# Reading a Nanobody Interface Around a Tryptophan Loop

The most distinctive feature of this site is a tryptophan in a loop of the target, an SRPBCC family protein from Nocardia. The large, flat, greasy side chain of tryptophan gives a binder plenty of surface to cover. The binder is a nanobody, a single antibody domain that reaches its target mainly through three loops, CDR1, CDR2 and CDR3. All structures here, and every rise, fall or tie in binding, are computational estimates, not measurements. Both chains are numbered sequentially from their first residue.

Target sequence: MTTFDKAQQYLRGGGVDPNAAVHAIAHRTVHATADTLYDVLSDLASWPAQVRPTISAMAVSGPIAAGTRFDWTQPGGTAHSTLAVVDPGREVSWHGRAMWFTVVHRNVITPGPDSTCTMTSEESMDGVGIRLLYPPAKLERELQAWLADFATAAERRSGRRAD

Starting binder sequence: QVKLEESGGGLVQAGGSLRLSCAASERSFNIIFTAWFRQAPGAEREFVAVIFYIIDETYYADSVKGRFTISRDNAKVTVYLQMNNLKREDTAVYFCAVAEIVPSSDDFDFGFYWGQGTQVTVSS

This is the structural model for those sequences.
Amino acid sequence: MTTFDKAQQYLRGGGVDPNAAVHAIAHRTVHATADTLYDVLSDLASWPAQVRPTISAMAVSGPIAAGTRFDWTQPGGTAHSTLAVVDPGREVSWHGRAMWFTVVHRNVITPGPDSTCTMTSEESMDGVGIRLLYPPAKLERELQAWLADFATAAERRSGRRAD
Amino acid sequence: QVKLEESGGGLVQAGGSLRLSCAASERSFNIIFTAWFRQAPGAEREFVAVIFYIIDETYYADSVKGRFTISRDNAKVTVYLQMNNLKREDTAVYFCAVAEIVPSSDDFDFGFYWGQGTQVTVSS
Repeated sequence: MTTFDKAQQYLRGGGVDPNAAVHAIAHRTVHATADTLYDVLSDLASWPAQVRPTISAMAVSGPIAAGTRFDWTQPGGTAHSTLAVVDPGREVSWHGRAMWFTVVHRNVITPGPDSTCTMTSEESMDGVGIRLLYPPAKLERELQAWLADFATAAERRSGRRAD
Repeated sequence: QVKLEESGGGLVQAGGSLRLSCAASERSFNIIFTAWFRQAPGAEREFVAVIFYIIDETYYADSVKGRFTISRDNAKVTVYLQMNNLKREDTAVYFCAVAEIVPSSDDFDFGFYWGQGTQVTVSS
């Protein structure tokens, strides 16, 4: 069974790679509805302009669905990723490769009260030397920054309409 | 800031060999790894090989395993890529990259530095 097939199985089973050298998870309350956050999260092409200006390139191979590939560049390099779970209002998750590392990344949305939701981001990274480059504490801080960017974008979309 | 200079590229017939060099502008004891990447015309830059200094390990892309060898000199200033049994699909600009520990916080951060590239062309 290939690395690709294993990553698909992990994500479809509701997890990341349990055997990866590095793992982190983070949560954040978002002051927007789950549907609003999902619209931001699933609109990959909008990420550079609307969510994370440090994303310098984004190329999406087709409609947002399981199996859609996307190539994107952040500081530290280009990732070649494949969407594995696309569950409207609930989850956008993928796996990919950057340099020699395999990455599995889950983003789950849980609806909450008063037009809020919780975004949970979980990531595993594996490959020679990954613990030197991405200790778990560093990865957790990067997930918190990731969550903050998506929360800000979703809250802005909600606040802009309520202005 | 570390500056990198690749050399050793050129034109070679299929089945031939080349040795690429990646030289740092000054010796640094903070280098974590040196890696080689390549970019063929119209393609994305792809990983070729890496050498990690602290754990003394190497790793290769499947497409080059058994044909390419990454190594370093005793002074740890120059990293080499020995490329044997070259194929047309190895034609690309080859880049070295270095990760260096950067003091910034309680965690390790990296400076990631790229060379300007050296052309390798494999003819039939």

The tryptophan is the target's Trp100. In the starting model, the binder's Phe33, Phe47, Val50, Phe52 and Tyr59 all packed against it. Beside it lay the target's Met99, Val128 and Leu133. Farther along, the target's Lys138 and Arg141 formed a basic patch, faced by the binder's Asp109 and Asp107.

## CDR3 and the edge of CDR2

The first design carried Y59E, F108H and F110Y. In the starting binder, Tyr59 in CDR2 packed on the target's Trp100 and Val128. In CDR3, Phe110 packed on Leu133, while Phe108 only grazed Lys138. The trio was worth a look, because it was predicted to leave binding about where it was, so the starting binder remained the best design so far. The modelled pose shifted. Glu59 lost its contacts, the backbone of His108 hydrogen-bonded to Lys138, and Tyr110 reached Met99, Trp100 and Tyr134 as well as Leu133. Gains in CDR3 may have offset the loss in CDR2.

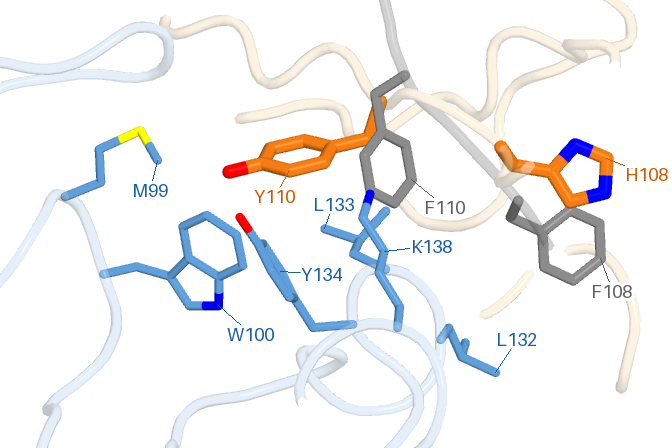
F110Y and F108H beside the target's Trp100, Leu133 and Lys138, with the old side chains in gray, the new ones in orange and the target's residues in blue. The close-ups each come from a single predicted structure, whose polar contacts are dashed; the discussion ignores those that don't recur across predictions.

The next design combined I55F, D107E and F110L. Ile55 had made only slight contact with the target's Val128, Asp107 had formed a salt bridge with Arg141, and Phe110 had packed on Leu133. This variant was predicted to engage the target less strongly than the best design so far, and it was set aside. Leu110 touched both Leu132 and Leu133, but Phe55 found no steady contact. Glu107 lost the salt bridge despite keeping its negative charge, and the unchanged Asp109 lost its bridge to Lys138. Losing those charge pairs is a plausible cost, though the three mutations cannot be separated.

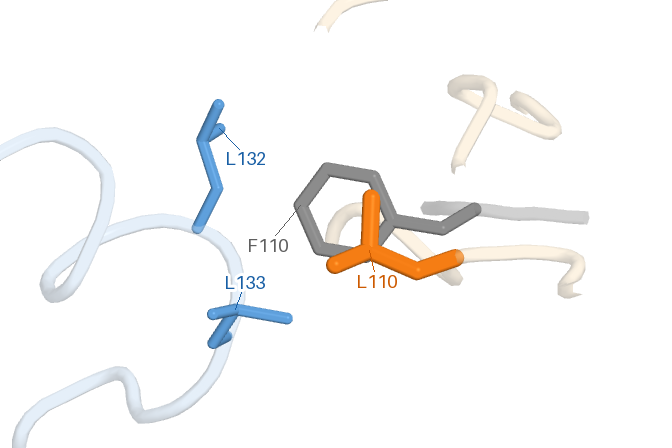
F110L near the target's Leu132 and Leu133, with the old binder laid onto the new pose.

Then came F33A, I55A and Y59R, again on the starting binder. Phe33 in CDR1 had packed on the target's Trp100 and Leu133, Tyr59 had covered Trp100 and Val128, and Ile55 had brushed Val128. The variant's affinity was estimated to be far lower than that of the best design so far, which stayed unchanged. The model offered no dependable placement, so new contacts cannot be described. A likely factor is that two hydrophobic side chains were cut down to alanine while a charged arginine replaced a tyrosine beside greasy target residues.

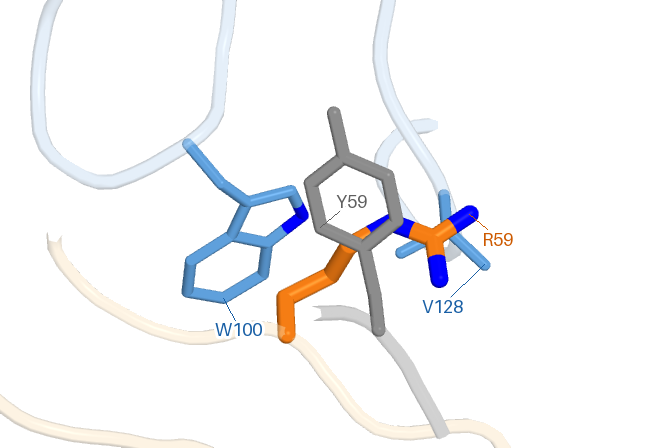
Y59R beside the target's Trp100 and Val128.

## Residue 112 and the target's Met99

A single mutation followed: F112M. Phe112, in CDR3, had packed on the target's Met99. Applied to the best design so far, the change was predicted to favor binding, and F112M was carried forward. Oddly, Met112 touched Met99 only lightly, less than the phenylalanine had. The contacts do not explain the gain.

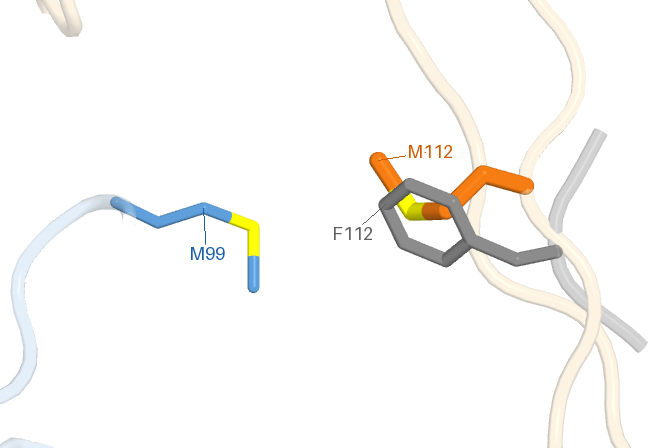
F112M beside the target's Met99.

## CDR1 against Trp100 and the leucines

On this new background, I32P, F33Y and D106N were introduced together. Ile32 had packed on the target's Leu133, Phe33 on Trp100 and Leu133, and Asp106 had lightly touched Arg141. The way I see it, this was a large predicted loss for binding, and none of the three was kept. No reliable pose emerged to show what the new residues did. Proline restricts the backbone, which may have disturbed CDR1, but the other two changes could also have contributed.

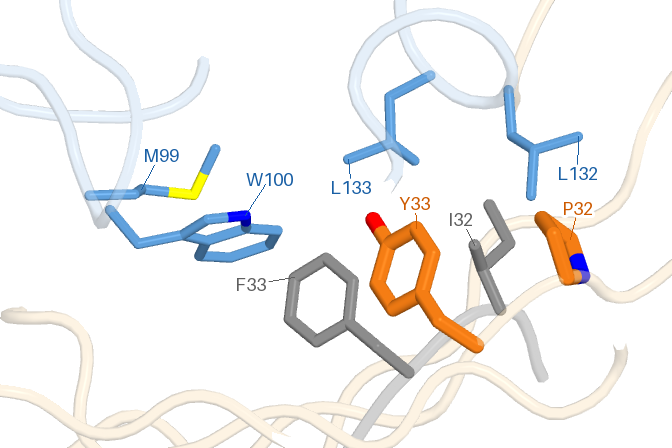
F33Y and I32P near the target's Met99, Trp100, Leu132 and Leu133.

Another design paired F33L with A99M and F108Y. Phe33 still packed on Trp100 and Leu133, the binder's Ala99 had no steady contact, and Phe108 now packed on the target's Leu132. With these mutations engineered in, the target was expected to find the binder a looser partner, so the best design so far stood. The binder's Met99 packed on the target's Met99 and Leu133. Tyr108 packed on Lys138 and hydrogen-bonded to it through its backbone. Leu33, however, kept Leu133 and lost Trp100. Leucine has no aromatic ring to set against the tryptophan, a likely part of the cost.

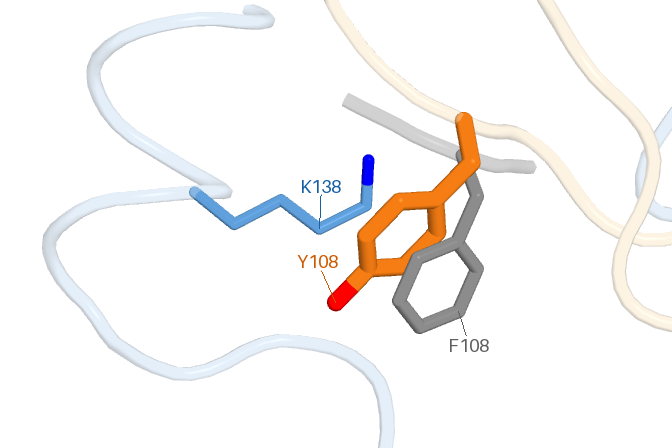
F108Y beside the target's Lys138, with the old binder laid onto the new pose.

F33L was then tested alone, replacing the same contacts with Trp100 and Leu133. It was worth a look, because it was predicted to impair binding even without companions; Phe33 stayed. This time Leu33 kept Trp100 but lost Leu133, and the neighboring Ile32 also let go of Leu133. The smaller side chain probably could not cover both target residues as phenylalanine did.

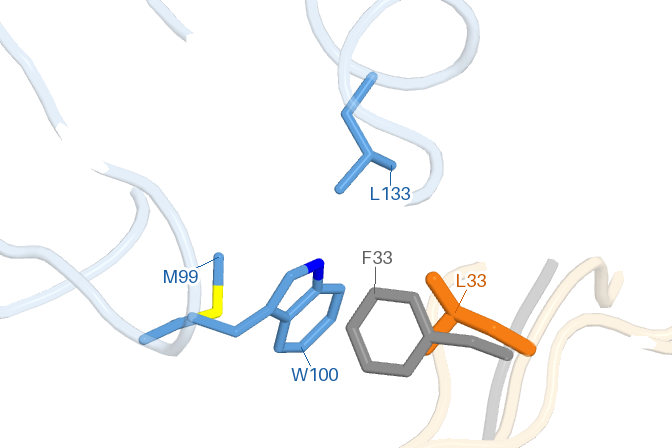
F33L beside the target's Met99, Trp100 and Leu133.

F33L returned with I54R and F108Y. Ile54 in CDR2 had no steady contact, while Phe108 packed on Leu132. The variant was predicted to engage the target less strongly than the best design so far, and nothing was carried forward. Arg54 remained without a steady contact, and the backbone of Tyr108 hydrogen-bonded to Lys138. That bond evidently did not make up for the trio's costs, which probably included the one already seen for F33L alone.

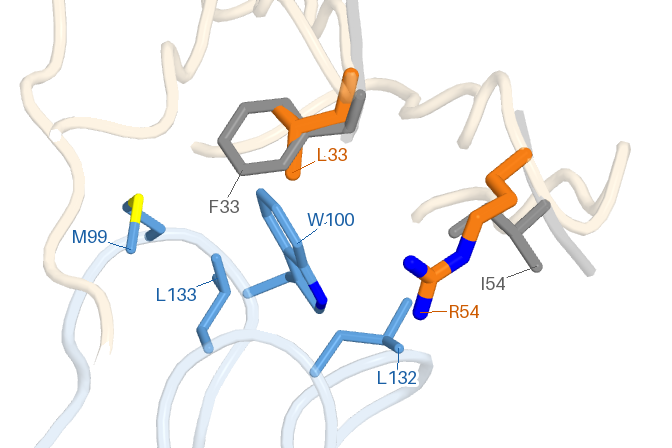
F33L and I54R near the target's Met99, Trp100, Leu132 and Leu133.

## CDR2, and CDR3 beside the basic patch

The next mutations were F52H, I55V and D109E. Phe52 had packed on the target's Trp100, Val128, Gly129 and Leu132, Ile55 had just touched Gly129, and Asp109 had bridged to Lys138. The affinity was estimated to be far lower than that of the best design so far, which was retained. His52 held only Val128, and neither Val55 nor Glu109 made a steady contact. Histidine is more polar than phenylalanine and suits a greasy surface less well, a probable contributor alongside the lost salt bridge.

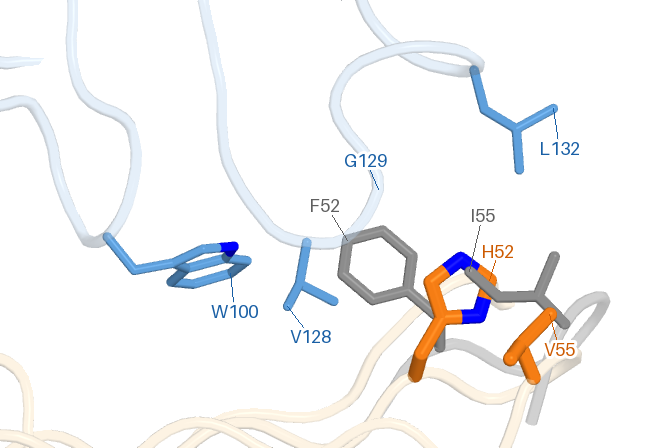
F52H and I55V beside the target's Trp100, Val128, Gly129 and Leu132.

A35I, E57M and F108T came next. Ala35 had lightly touched Trp100 and Glu57 had done the same with Val128, whereas Phe108 packed on Leu132. Applied to the best design so far, the set was predicted to disfavor binding strongly, and it was dropped. The modelled placement was too uncertain to read contacts from. Threonine is smaller and more polar than phenylalanine, which may have hurt, but the blame cannot be divided.

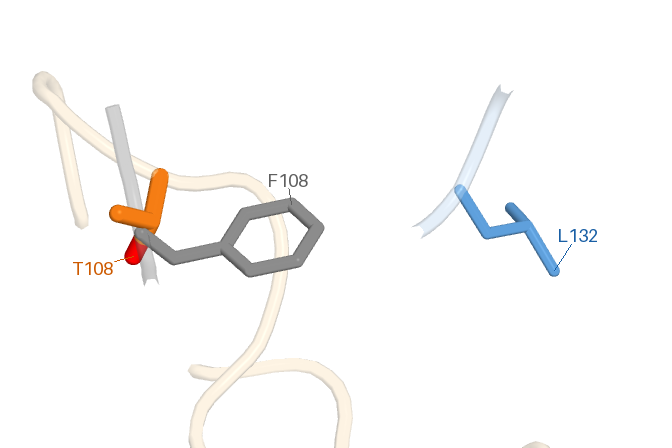
F108T beside the target's Leu132.

D106G was tried alone. Asp106 had made only marginal contact with the target's Arg141. The way I see it, this was a non-event for binding, as far as the prediction goes, and the best design so far kept its aspartate. Gly106 had no steady contact, so there was probably little interaction to lose.

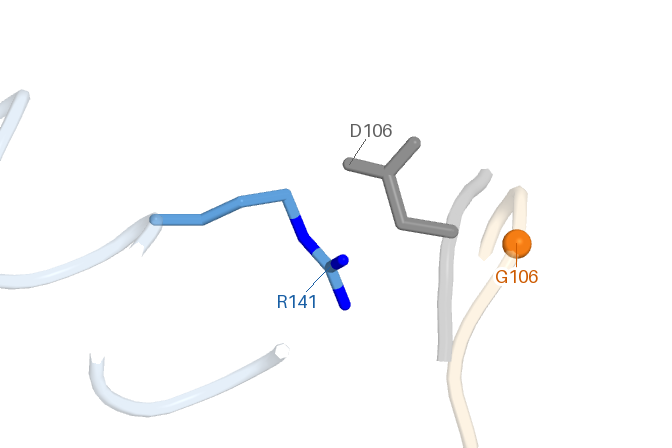
D106G beside the target's Arg141.

I55G, D106S and F108Y followed. Ile55 had grazed Gly129, Asp106 had barely met Arg141, and Phe108 had packed on Leu132. With these changes, the target was expected to find a looser partner, so they were not kept. Ser106 gained a hydrogen bond to Arg141, and the unchanged Ile32 reached Leu132, but Gly55 lost its contact and Tyr108 only skimmed Lys138. The contacts do not settle which change was costly.

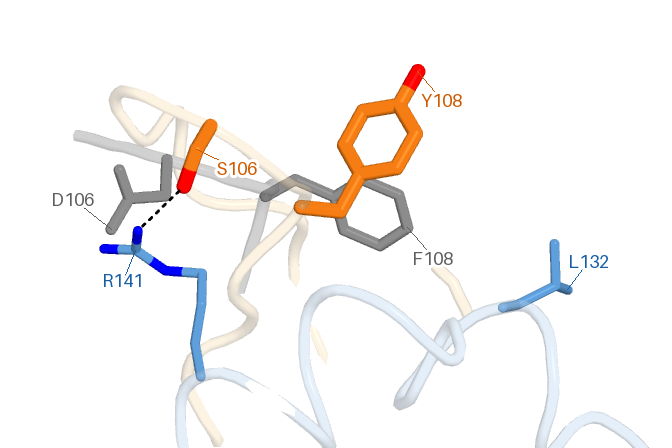
F108Y and D106S near the target's Leu132 and Arg141.

## CDR3 along the target's loops and helices

I101R, F108Y and G111K were combined next. Neither Ile101 nor Gly111 had a steady contact, and Phe108 packed on Leu132. The set was worth a look, because it was predicted to improve binding, and all three mutations joined the best design so far. The side chain of Arg101 hydrogen-bonded to the backbone of Leu132. Tyr108 packed on Pro135 and Lys138 and made a backbone hydrogen bond to Lys138, while Lys111 touched nothing steadily. The added polar contacts may have helped, but no mutation can claim the gain alone.

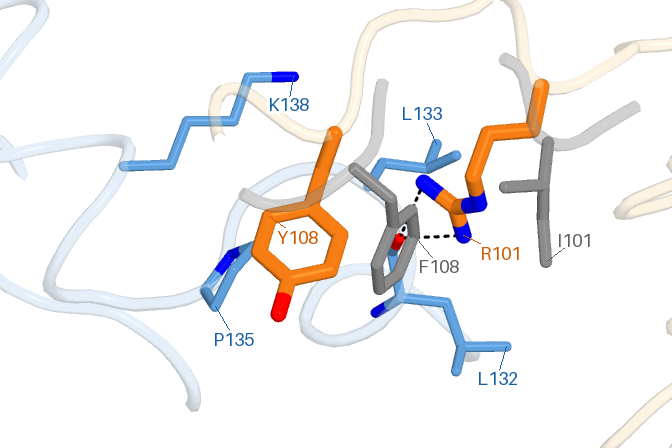
F108Y and I101R near the target's Leu132, Leu133, Pro135 and Lys138.

On that background came F33L, I55V and D106G. Phe33 now packed on the target's Met99, Trp100 and Leu133, Ile55 on Leu132, and Asp106 formed a salt bridge with Arg141. The variant was predicted to engage the target far less strongly than the best design so far, which was left intact. Leu33 held only Leu133, Val55 kept Leu132, and Gly106 lost the salt bridge. Lost aromatic packing and lost charge pairing probably both mattered; Asp106 had more to lose here than when D106G was tested alone.

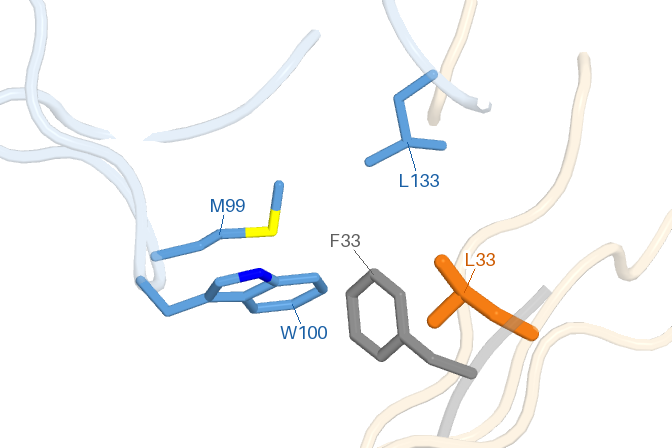
F33L beside the target's Met99, Trp100 and Leu133.

A99M, F110L and M112L were then made together. The binder's Ala99 had no steady contact, Phe110 packed on Gly76, Leu133 and Tyr134, and Met112 lightly touched the target's Met99. The affinity was estimated to be higher than that of the best design so far, and the trio was adopted. The binder's Met99 now packed on Leu133. Leu110 kept Leu133 and Tyr134 and formed a backbone-to-backbone hydrogen bond with Gly76. Leu112 formed another with Pro75 and packed on Gly76, Gly77 and Met99. Broader hydrophobic contact is a reasonable explanation, although the Asp106 salt bridge disappeared.

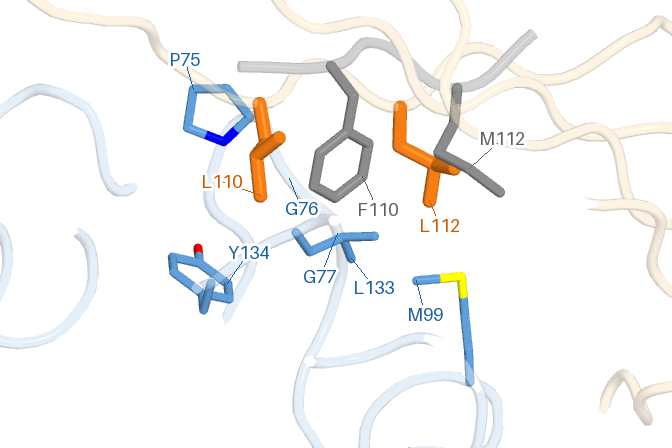
F110L and M112L near the target's Pro75, Gly76, Gly77, Met99, Leu133 and Tyr134.

This last variant was the overall best, with predicted binding far better than the starting binder's.

Final binder sequence: QVKLEESGGGLVQAGGSLRLSCAASERSFNIIFTAWFRQAPGAEREFVAVIFYIIDETYYADSVKGRFTISRDNAKVTVYLQMNNLKREDTAVYFCAVMERVPSSDDYDLKLYWGQGTQVTVSS

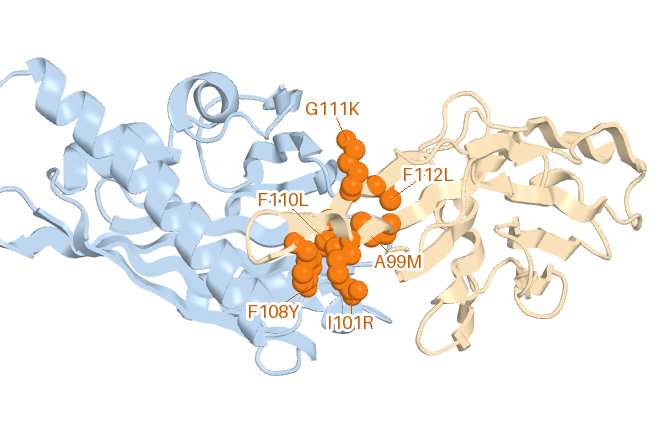
The whole final complex, with the target in pale blue, the binder in pale orange and the side chains that differ from the start as orange spheres.

## What this target wants from a binder

The predictions favor an aromatic, hydrophobic cover over Trp100 and its neighbors. Phenylalanine at position 33 has the clearest support: leucine was worse alone and in every combination tried. Phe52 also appears valuable, though its replacement by histidine was tested only alongside other changes.

Position 112 favors a flexible hydrophobic side chain. Methionine beat phenylalanine on its own, and leucine later arrived as part of a successful set. Leucine at 110 and methionine at 99 did well in that set, but each had also appeared in a weaker combination, so their value seems to depend on context. The same holds for tyrosine at 108, which succeeded only alongside Arg101 and Lys111.

Near Lys138 and Arg141, acidic side chains make chemical sense. In the final model, Asp107 bridges to both. Replacing Asp107 or Asp109 with glutamate coincided with lost salt bridges and weaker predictions, so matching charge alone may not be enough. Asp106 looks more dispensable, at least where its contact is slight.

The predictions advise against shrinking Phe33, and they urge caution about placing polar or charged groups against the greasy surface or disturbing CDR1 with proline. Those last warnings come from combined mutations and remain tentative.